# Nanobody mutations against a Rhizobium DUF6894 protein

Target, a DUF6894 domain-containing protein from an unclassified Rhizobium (possibly a single domain of it): MPIYFLHIRHSDSVDEDLEGASFDTLDEATSNAAGALRELVAQNLRAARQIDIYGIEITDPTGAVVASVSVEDAVLRELYQKDR

Starting binder, a 125-residue nanobody: EVQLVESGGGLVQPGGSLRLSCAASGVTSGFNSMGWFRQAPGKGREFVATHYILGGTDRTNYADSVKGRFTISRDNAGNSVYLQMNSLRAEDTAVYYCLFRGFRDDTSVSLEKYWGQGTQVTVSS

Folding the sequences together gives this model.
């Protein structure tokens, strides 16, 4: 199974993932990153704090960025989705 | 407060086995990882294995040097992580450190890293 690293981007820093995790596909890693962002934002909201989490960059073992997930996509888009 | 207690280190012959344990207290639910790093004399701290949790889904990762020999596991009800180390080699000799990466409490807005004190593993004839 491929290994991906999920680095959390803040306004002034990056919380680097030194451990990584196994995923079946990059799409699965991206879905997990979106879920992680939702949990992080929810924590910030419960604490009544200014949100300072902007996204997750996904890298492979060589350090290459292979995907990214923004808070806008993972959180805000879900909140404002139209009914279908 | 998150606190980590490691155990299970010791002296073992090549080809032998050890099981390391790390018990965490004061941890929160949600996104977190618990894993192991090691440091041999005169070397930097290197990644060994991790158990990663997000939304009830767990995942693992291993350093290439230990794949097939080491198995990480985690207590679903508790906050303990275990490292089963089989087919040990002299180059596995190191201090093994437990790492927890997660929220400190319900007021924390960023992930924090907590390290254990380390447990010595020595593989020698």
């Amino acid at each position: 199974m491929p290994i991906y690293f999920l680095h959390i981007r803040h306004s002034d820093s990056v919380d680097e993932d030194l451990e990584g995790a196994s995923f079946d596909t990059l799409d699965e890693a991206t879905s997990n990153a979106a879920g992680a962002l939702r949990e992080l934002v929810a924590q910030n909201l419960r604490a009544a704090r200014q949100i300072d989490i902007y996204g997750i960059e996904i890298t492979d073992p060589t350090g290459a960025v292979v995907a990214s997930v923004s808070v806008e996509d993972a959180v805000l888009r879900e909140l404002y989705q139209k009914d279908r | 407060e998150v606190q980590l207690v490691e155990s299970g280190g010791g002296l073992v012959q090549p080809g032998g086995s050890l099981r390391l344990s790390c018990a965490a207290s004061g941890v929160t639910s949600g996104f977190n990882s618990m894993g192991w790093f090691r440091q041999a004399p005169g070397k930097g701290r290197e990644f060994v294995a991790t158990h990663y949790i997000l939304g009830g889904t767990d995942r693992t990762n291993y350093a290439d040097s230990v794949k097939g020999r080491f198995t990480i596991s985690r207590d679903n009800a508790g906050n303990s992580v275990y490292l089963q180390m089989n087919s040990l080699r002299a180059e596995d000799t190191a201090v093994y450190y437990c790492l927890f990466r997660g929220f400190r409490d319900d007021t924390s807005v960023s992930l924090e890293k907590y390290w254990g004190q380390g447990t010595q593993v020595t593989v020698s004839s």

The site combined a helical face of the target, from Glu28 to Ala47, with strands and loops carrying the acidic Asp12, Asp15, Asp17 and Glu19. The binder's CDR1, CDR2 and framework gathered around target Glu19, CDR2 also reached the helix, and CDR3 lay near target Leu40, Gln43 and Asn44. Numbering is sequential along each chain, with no antibody scheme applied.

All structures and changes in binding came from computation, and none was measured. Each mutant was built on the current lead and compared with it, beginning with the starting binder.

## 1. Leu54Asp, Gly55Ala and Ser108Asn

In CDR2, Leu54 lay against target Asn32, Gly35, Ala36 and Glu39, and the Gly55 backbone hydrogen-bonded to Glu39. The backbone of Ser108, in CDR3, bonded to target Gln43. Together the mutations were predicted to impair binding, and the mutant could not be placed reliably. An aspartate near target Glu39 may have been repelled, though no mutation could be blamed individually.

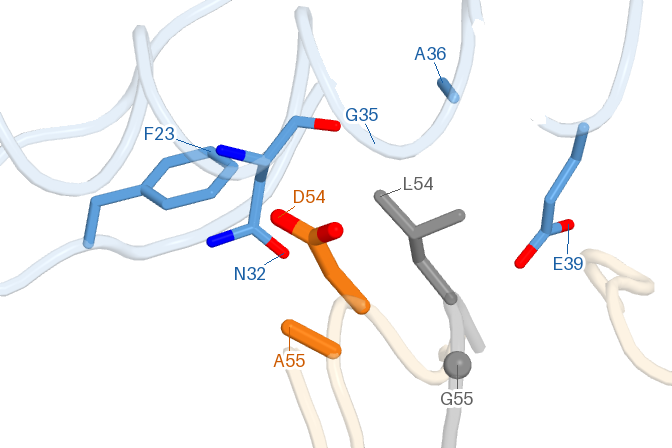
Leu54Asp and Gly55Ala, overlaid on the earlier pose near target Asn32, Ala36 and Glu39, with old side chains gray, new ones orange and target residues blue. These views use one predicted model apiece and draw its polar contacts as dashes; the text follows the consensus of the predictions, so the two can differ.

## 2. Met34Asn

Met34, in CDR1, only grazed target Glu19. Asparagine was predicted to be harmful and left the binding mode uncertain. So faint a contact explained little, but this position usually points into a nanobody's core, where a polar group could unsettle the fold.

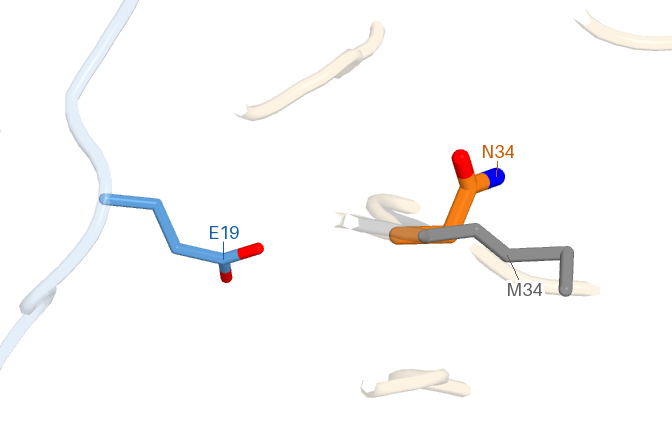
Met34Asn, overlaid on the earlier pose near target Glu19.

## 3. Ser110Gly

Ser110, in CDR3, made marginal contact with target His10. Removing its side chain was predicted to impair binding. No dependable complex emerged, perhaps because glycine made the loop too flexible.

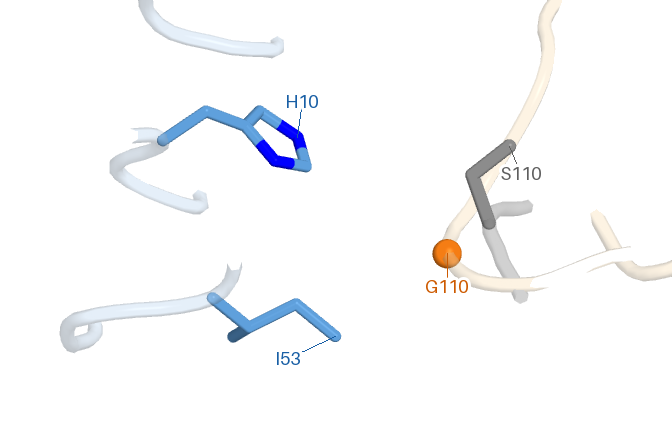
Ser110Gly, shown with target His10 and Ile53.

## 4. Gly30Val, Arg101Met and Phe103Ser

Gly30, in CDR1, brushed target Glu39. In CDR3, Arg101 formed salt bridges with target Asp15 and Asp17, and Phe103 rested on target Leu40 and Gln43. The combination was predicted to be harmful, with no trustworthy pose. Losing both a positive charge and an aromatic ring was a plausible cause, although their effects could not be separated from that of the valine.

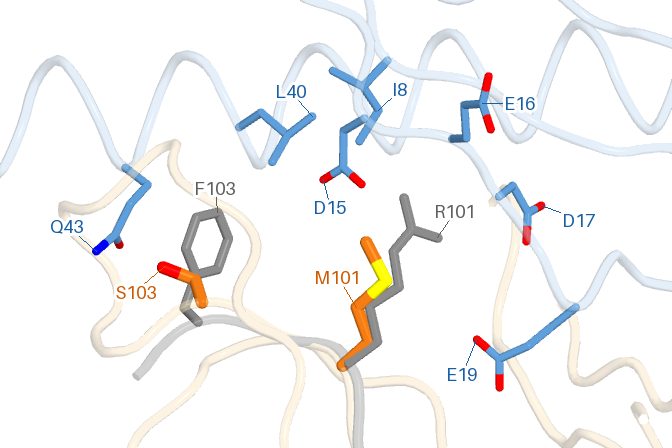
Arg101Met and Phe103Ser, overlaid on the earlier pose near target Asp15, Asp17, Leu40 and Gln43.

## 5. Phe31His, Leu54Tyr and Gly55Ile

Phe31, in CDR1, and Gly55 both hydrogen-bonded to target Glu39 through their backbones, while Leu54 sat against the same helix. This mutant was predicted to impair binding, and its position on the target was unresolved. Added bulk at 54 and 55 may have crowded the helix, but the histidine could also have contributed.

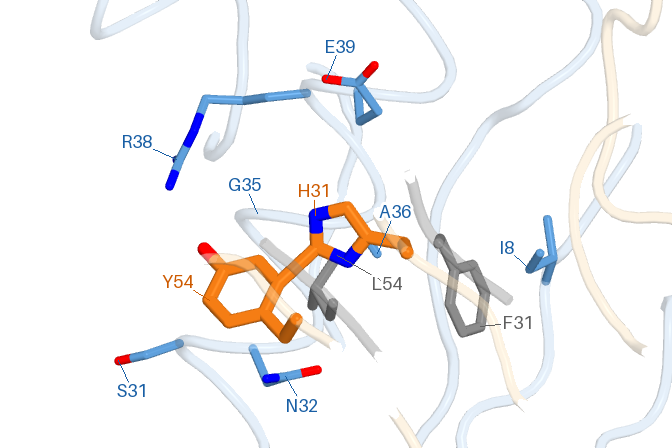
Leu54Tyr and Phe31His, shown with target Asn32, Gly35, Ala36 and Glu39.

## 6. Leu54Tyr

Here tyrosine alone replaced the leucine lying across target Asn32, Gly35, Ala36 and Glu39. That was enough to be harmful in the prediction, again without a reliable pose. The shallow patch at target Gly35 and Ala36 probably suited a compact aliphatic side chain better than a long, rigid ring.

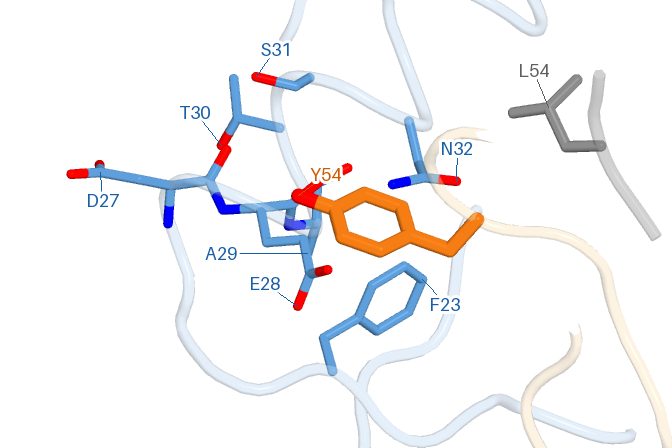
Leu54Tyr, overlaid on the earlier pose near target Phe23, Glu28, Ser31 and Asn32.

## 7. Asp106Leu

Asp106, in CDR3, lightly touched target Gln43 and Ala47. Leucine was predicted to impair binding, and the model did not settle on a complex. The old contacts offered no clear explanation, though aspartate often helps shape a turn.

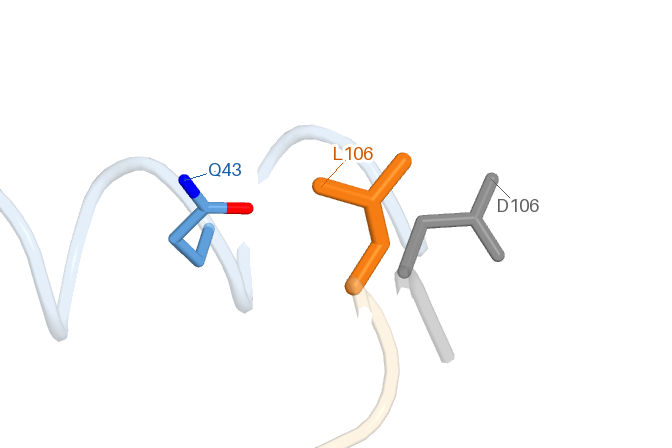
Asp106Leu, shown with target Gln43.

## 8. Thr50Ile

Thr50, in CDR2, lay against target Glu19 and hydrogen-bonded to it. The change to isoleucine was predicted to be harmful, leaving no credible placement. Isoleucine keeps threonine's branching but lacks its hydroxyl, so it probably covered the carboxylate while depriving it of a partner.

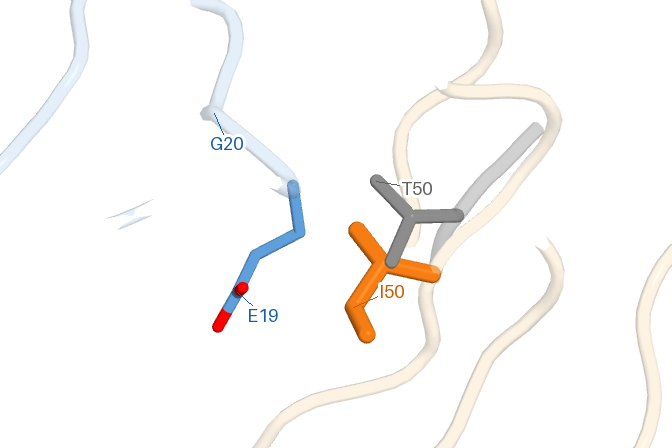
Thr50Ile, shown with target Glu19 and Gly20.

## 9. Gly30Arg, Arg101Gln and Asp106Gly

Gly30 and Asp106 were at the fringe of the site, near target Glu39 and Gln43 respectively, whereas Arg101 paired with target Asp15 and Asp17. Changing all three was predicted to impair binding, and the pose was uncertain. As in mutant 4, lost salt bridges may have mattered, but both mutants also replaced Gly30, so neither isolated the role of Arg101.

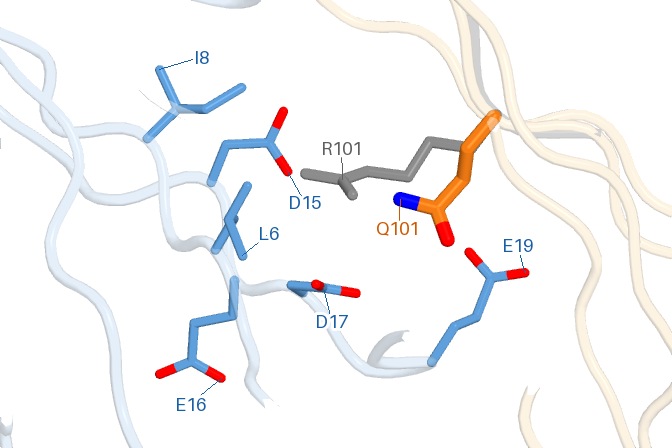
Arg101Gln, overlaid on the earlier pose near target Asp15, Asp17 and Glu19.

## 10. Leu111Lys

Leu111, in CDR3, made a hydrophobic contact with target Leu40. Lysine was predicted to be harmful and gave no convincing complex. Even with target Asp15 nearby, a charged group was probably a poor exchange for leucine on this nonpolar patch.

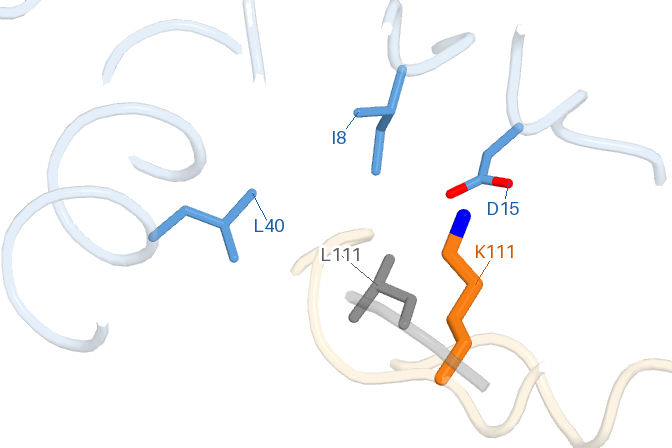
Leu111Lys, shown with target Ile8, Asp15 and Leu40.

## 11. Thr107Trp

Thr107, in CDR3, skimmed target Ala47 and Arg49 at the end of the helix. Tryptophan was predicted to impair binding, and the mutant's orientation remained in doubt. The loop may not have accommodated the large ring, but the sparse contacts left the cause open.

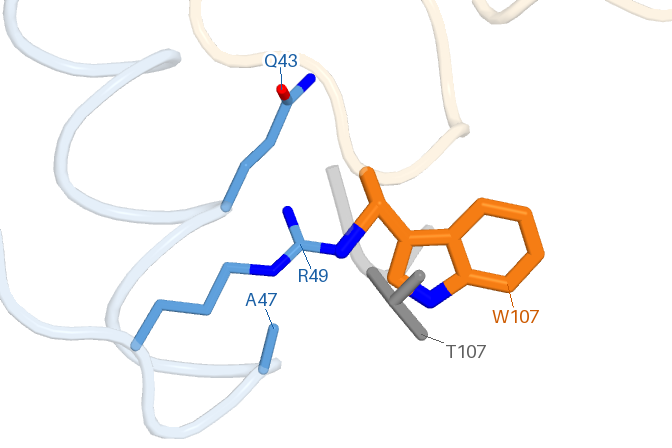
Thr107Trp, shown with target Gln43, Ala47 and Arg49.

## 12. Arg59Lys

Arg59, in CDR2, lay along target Ala21, Phe23 and Glu28, formed a salt bridge with Glu28 and hydrogen-bonded to the backbone of target Ser22. Although it kept the charge, lysine was predicted to be harmful. No well-defined pose remained, which suggested that arginine's flat guanidinium could serve these partners at once in a way that a single amine could not.

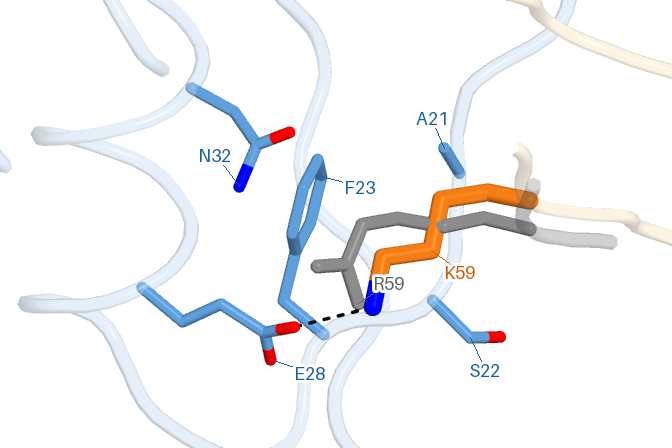
Arg59Lys, shown with target Ala21, Ser22, Phe23 and Glu28.

## 13. Tyr52Lys

Tyr52, in CDR2, rested against target Ala21. Lysine was predicted to improve binding by a large margin, and this mutant became the current lead. Lys52 formed a salt bridge with target Asp17, lay along Glu19 and hydrogen-bonded to the backbone of Gly20. A flexible, positive side chain probably complemented this acidic loop much better than the ring had.

Neighboring contacts shifted too. The backbones of binder Leu54 and Gly55 gained hydrogen bonds to target Asn32, though Leu54 stopped packing against it. Binder Phe31 lost its bond to target Glu39, and binder Ser33 lost its bond to target Glu19.

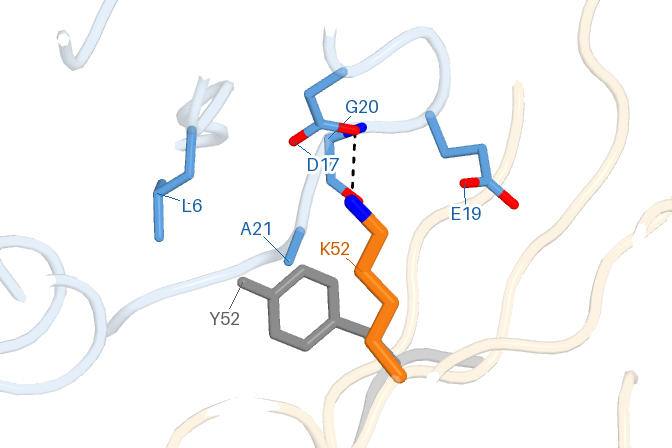
Tyr52Lys, shown with target Asp17, Glu19, Gly20 and Ala21.

## 14. Leu54Ser

In the current lead, Leu54 contacted target Ala36 and Glu39 and bonded through its backbone to target Asn32. Serine was predicted to impair binding severely, and the complex could no longer be modelled with confidence. Serine could in principle keep the backbone bond, so the leucine side chain was the likelier loss. Taken with the tyrosine result, this suggested that both size and nonpolar character mattered here.

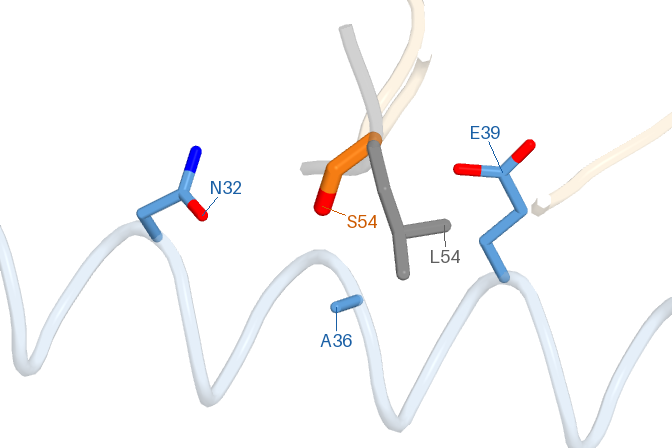
Leu54Ser, shown with target Asn32, Ala36 and Glu39.

## 15. Phe31Tyr, Ser110Arg and Lys113Tyr

By now neither Phe31 nor Ser110 had a persistent contact with the target, and Lys113, in CDR3, only just reached target Asp15. The three mutations together were predicted to be helpful, and this mutant, which retained Lys52, became the current lead.

Tyr31 settled against target Ala36 and Leu40. Arg110 lay on target His10, formed salt bridges with Asp12 and Asp52, and hydrogen-bonded to Ser13. Tyr113 lay against target Leu18 and Glu19, bonding to the backbone of the former and also to the latter. Elsewhere, binder Ser33 regained its bond to target Glu19 and binder Leu111 reached target Ile8. Binder Phe37 lost contact with target Glu19, as did binder Leu54 with target Ala36 and Glu39.

The gain probably came from giving underused positions side chains that matched nearby target surfaces, but no single mutation could be credited.

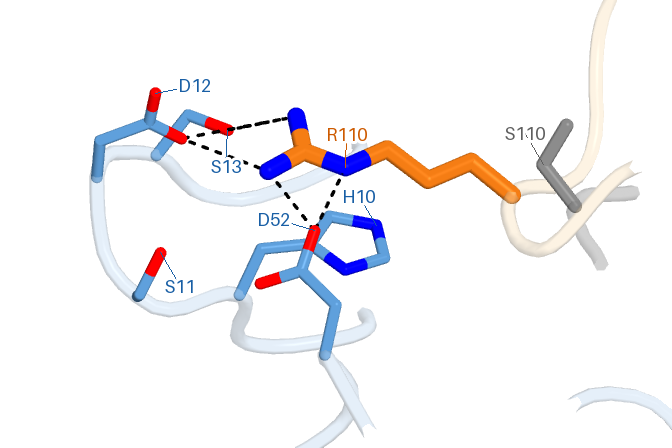
Ser110Arg, shown with target His10, Asp12, Ser13 and Asp52.

## 16. Ile53Asn, Thr107Gly and Leu111Ala

Ile53, in CDR2, had no lasting target contact, and Thr107 grazed target Gln43, Ala47 and Arg49. Leu111 lay against target Ile8 and Leu40. This set was predicted to be very harmful.

Neither Asn53 nor Gly107 engaged the target steadily. Ala111 instead touched target Asp15 and bonded to it through its own backbone. Binder Lys52 gained a salt bridge to target Glu19 and contact with Gly20, but lost its packing on Glu19 and its bond to the Gly20 backbone. Binder Tyr31 reached target Ile8, while binder Phe103 left target Gln43. Losing the hydrophobic contacts of Leu111 was a likely cause, consistent with mutant 10, although the other two mutations may have altered the loops.

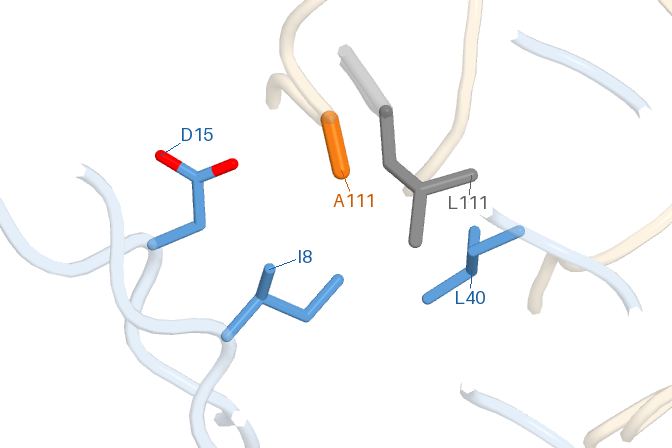
Leu111Ala, shown with target Ile8, Asp15 and Leu40.

## The resulting design

Mutant 15 was the best overall, carrying Phe31Tyr, Tyr52Lys, Ser110Arg and Lys113Tyr. It was predicted to bind far better than the starting nanobody, with moderate confidence in the modelled interface.

Final sequence: EVQLVESGGGLVQPGGSLRLSCAASGVTSGYNSMGWFRQAPGKGREFVATHKILGGTDRTNYADSVKGRFTISRDNAGNSVYLQMNSLRAEDTAVYYCLFRGFRDDTSVRLEYYWGQGTQVTVSS

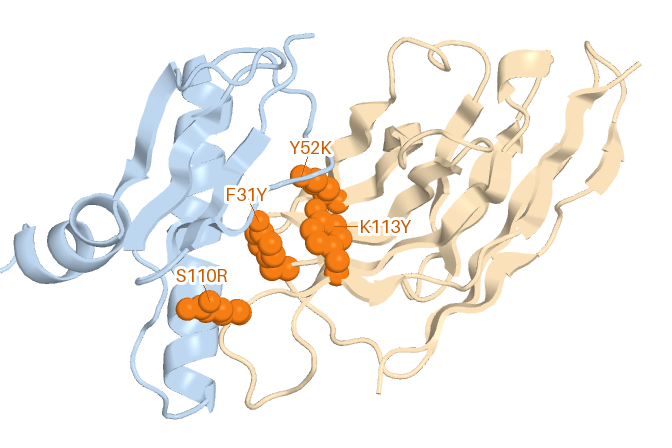
The whole final complex, with the target pale blue, the binder pale orange and side chains that differ from the start as orange spheres.

## What this target wants

The predictions favored positive side chains placed at specific acidic groups: binder Lys52 at target Asp17, Arg59 at target Glu28, and Arg110 at target Asp12 and Asp52. Around target Glu19 they favored hydroxyl donors, namely binder Ser33, Thr50 and Tyr113. The nonpolar patch of target Ile8, Ala36 and Leu40 was covered by binder Tyr31, Phe103 and Leu111, while position 54 preferred leucine beside the helix. Support for Tyr31, Arg110 and Tyr113 came only as a group. Backbone bonds from binder Thr60 to target Ser22, and from CDR3 to target Gln43 and Asn44, persisted in the final model.

The predictions argued against lysine at 59, a nonpolar replacement for Thr50, tyrosine or serine at 54, and charge, or probably truncation, at 111. Faint contact did not make a position safe to change, since the single mutations at Met34, Asp106 and Thr107, and glycine at 110, were all predicted to impair binding.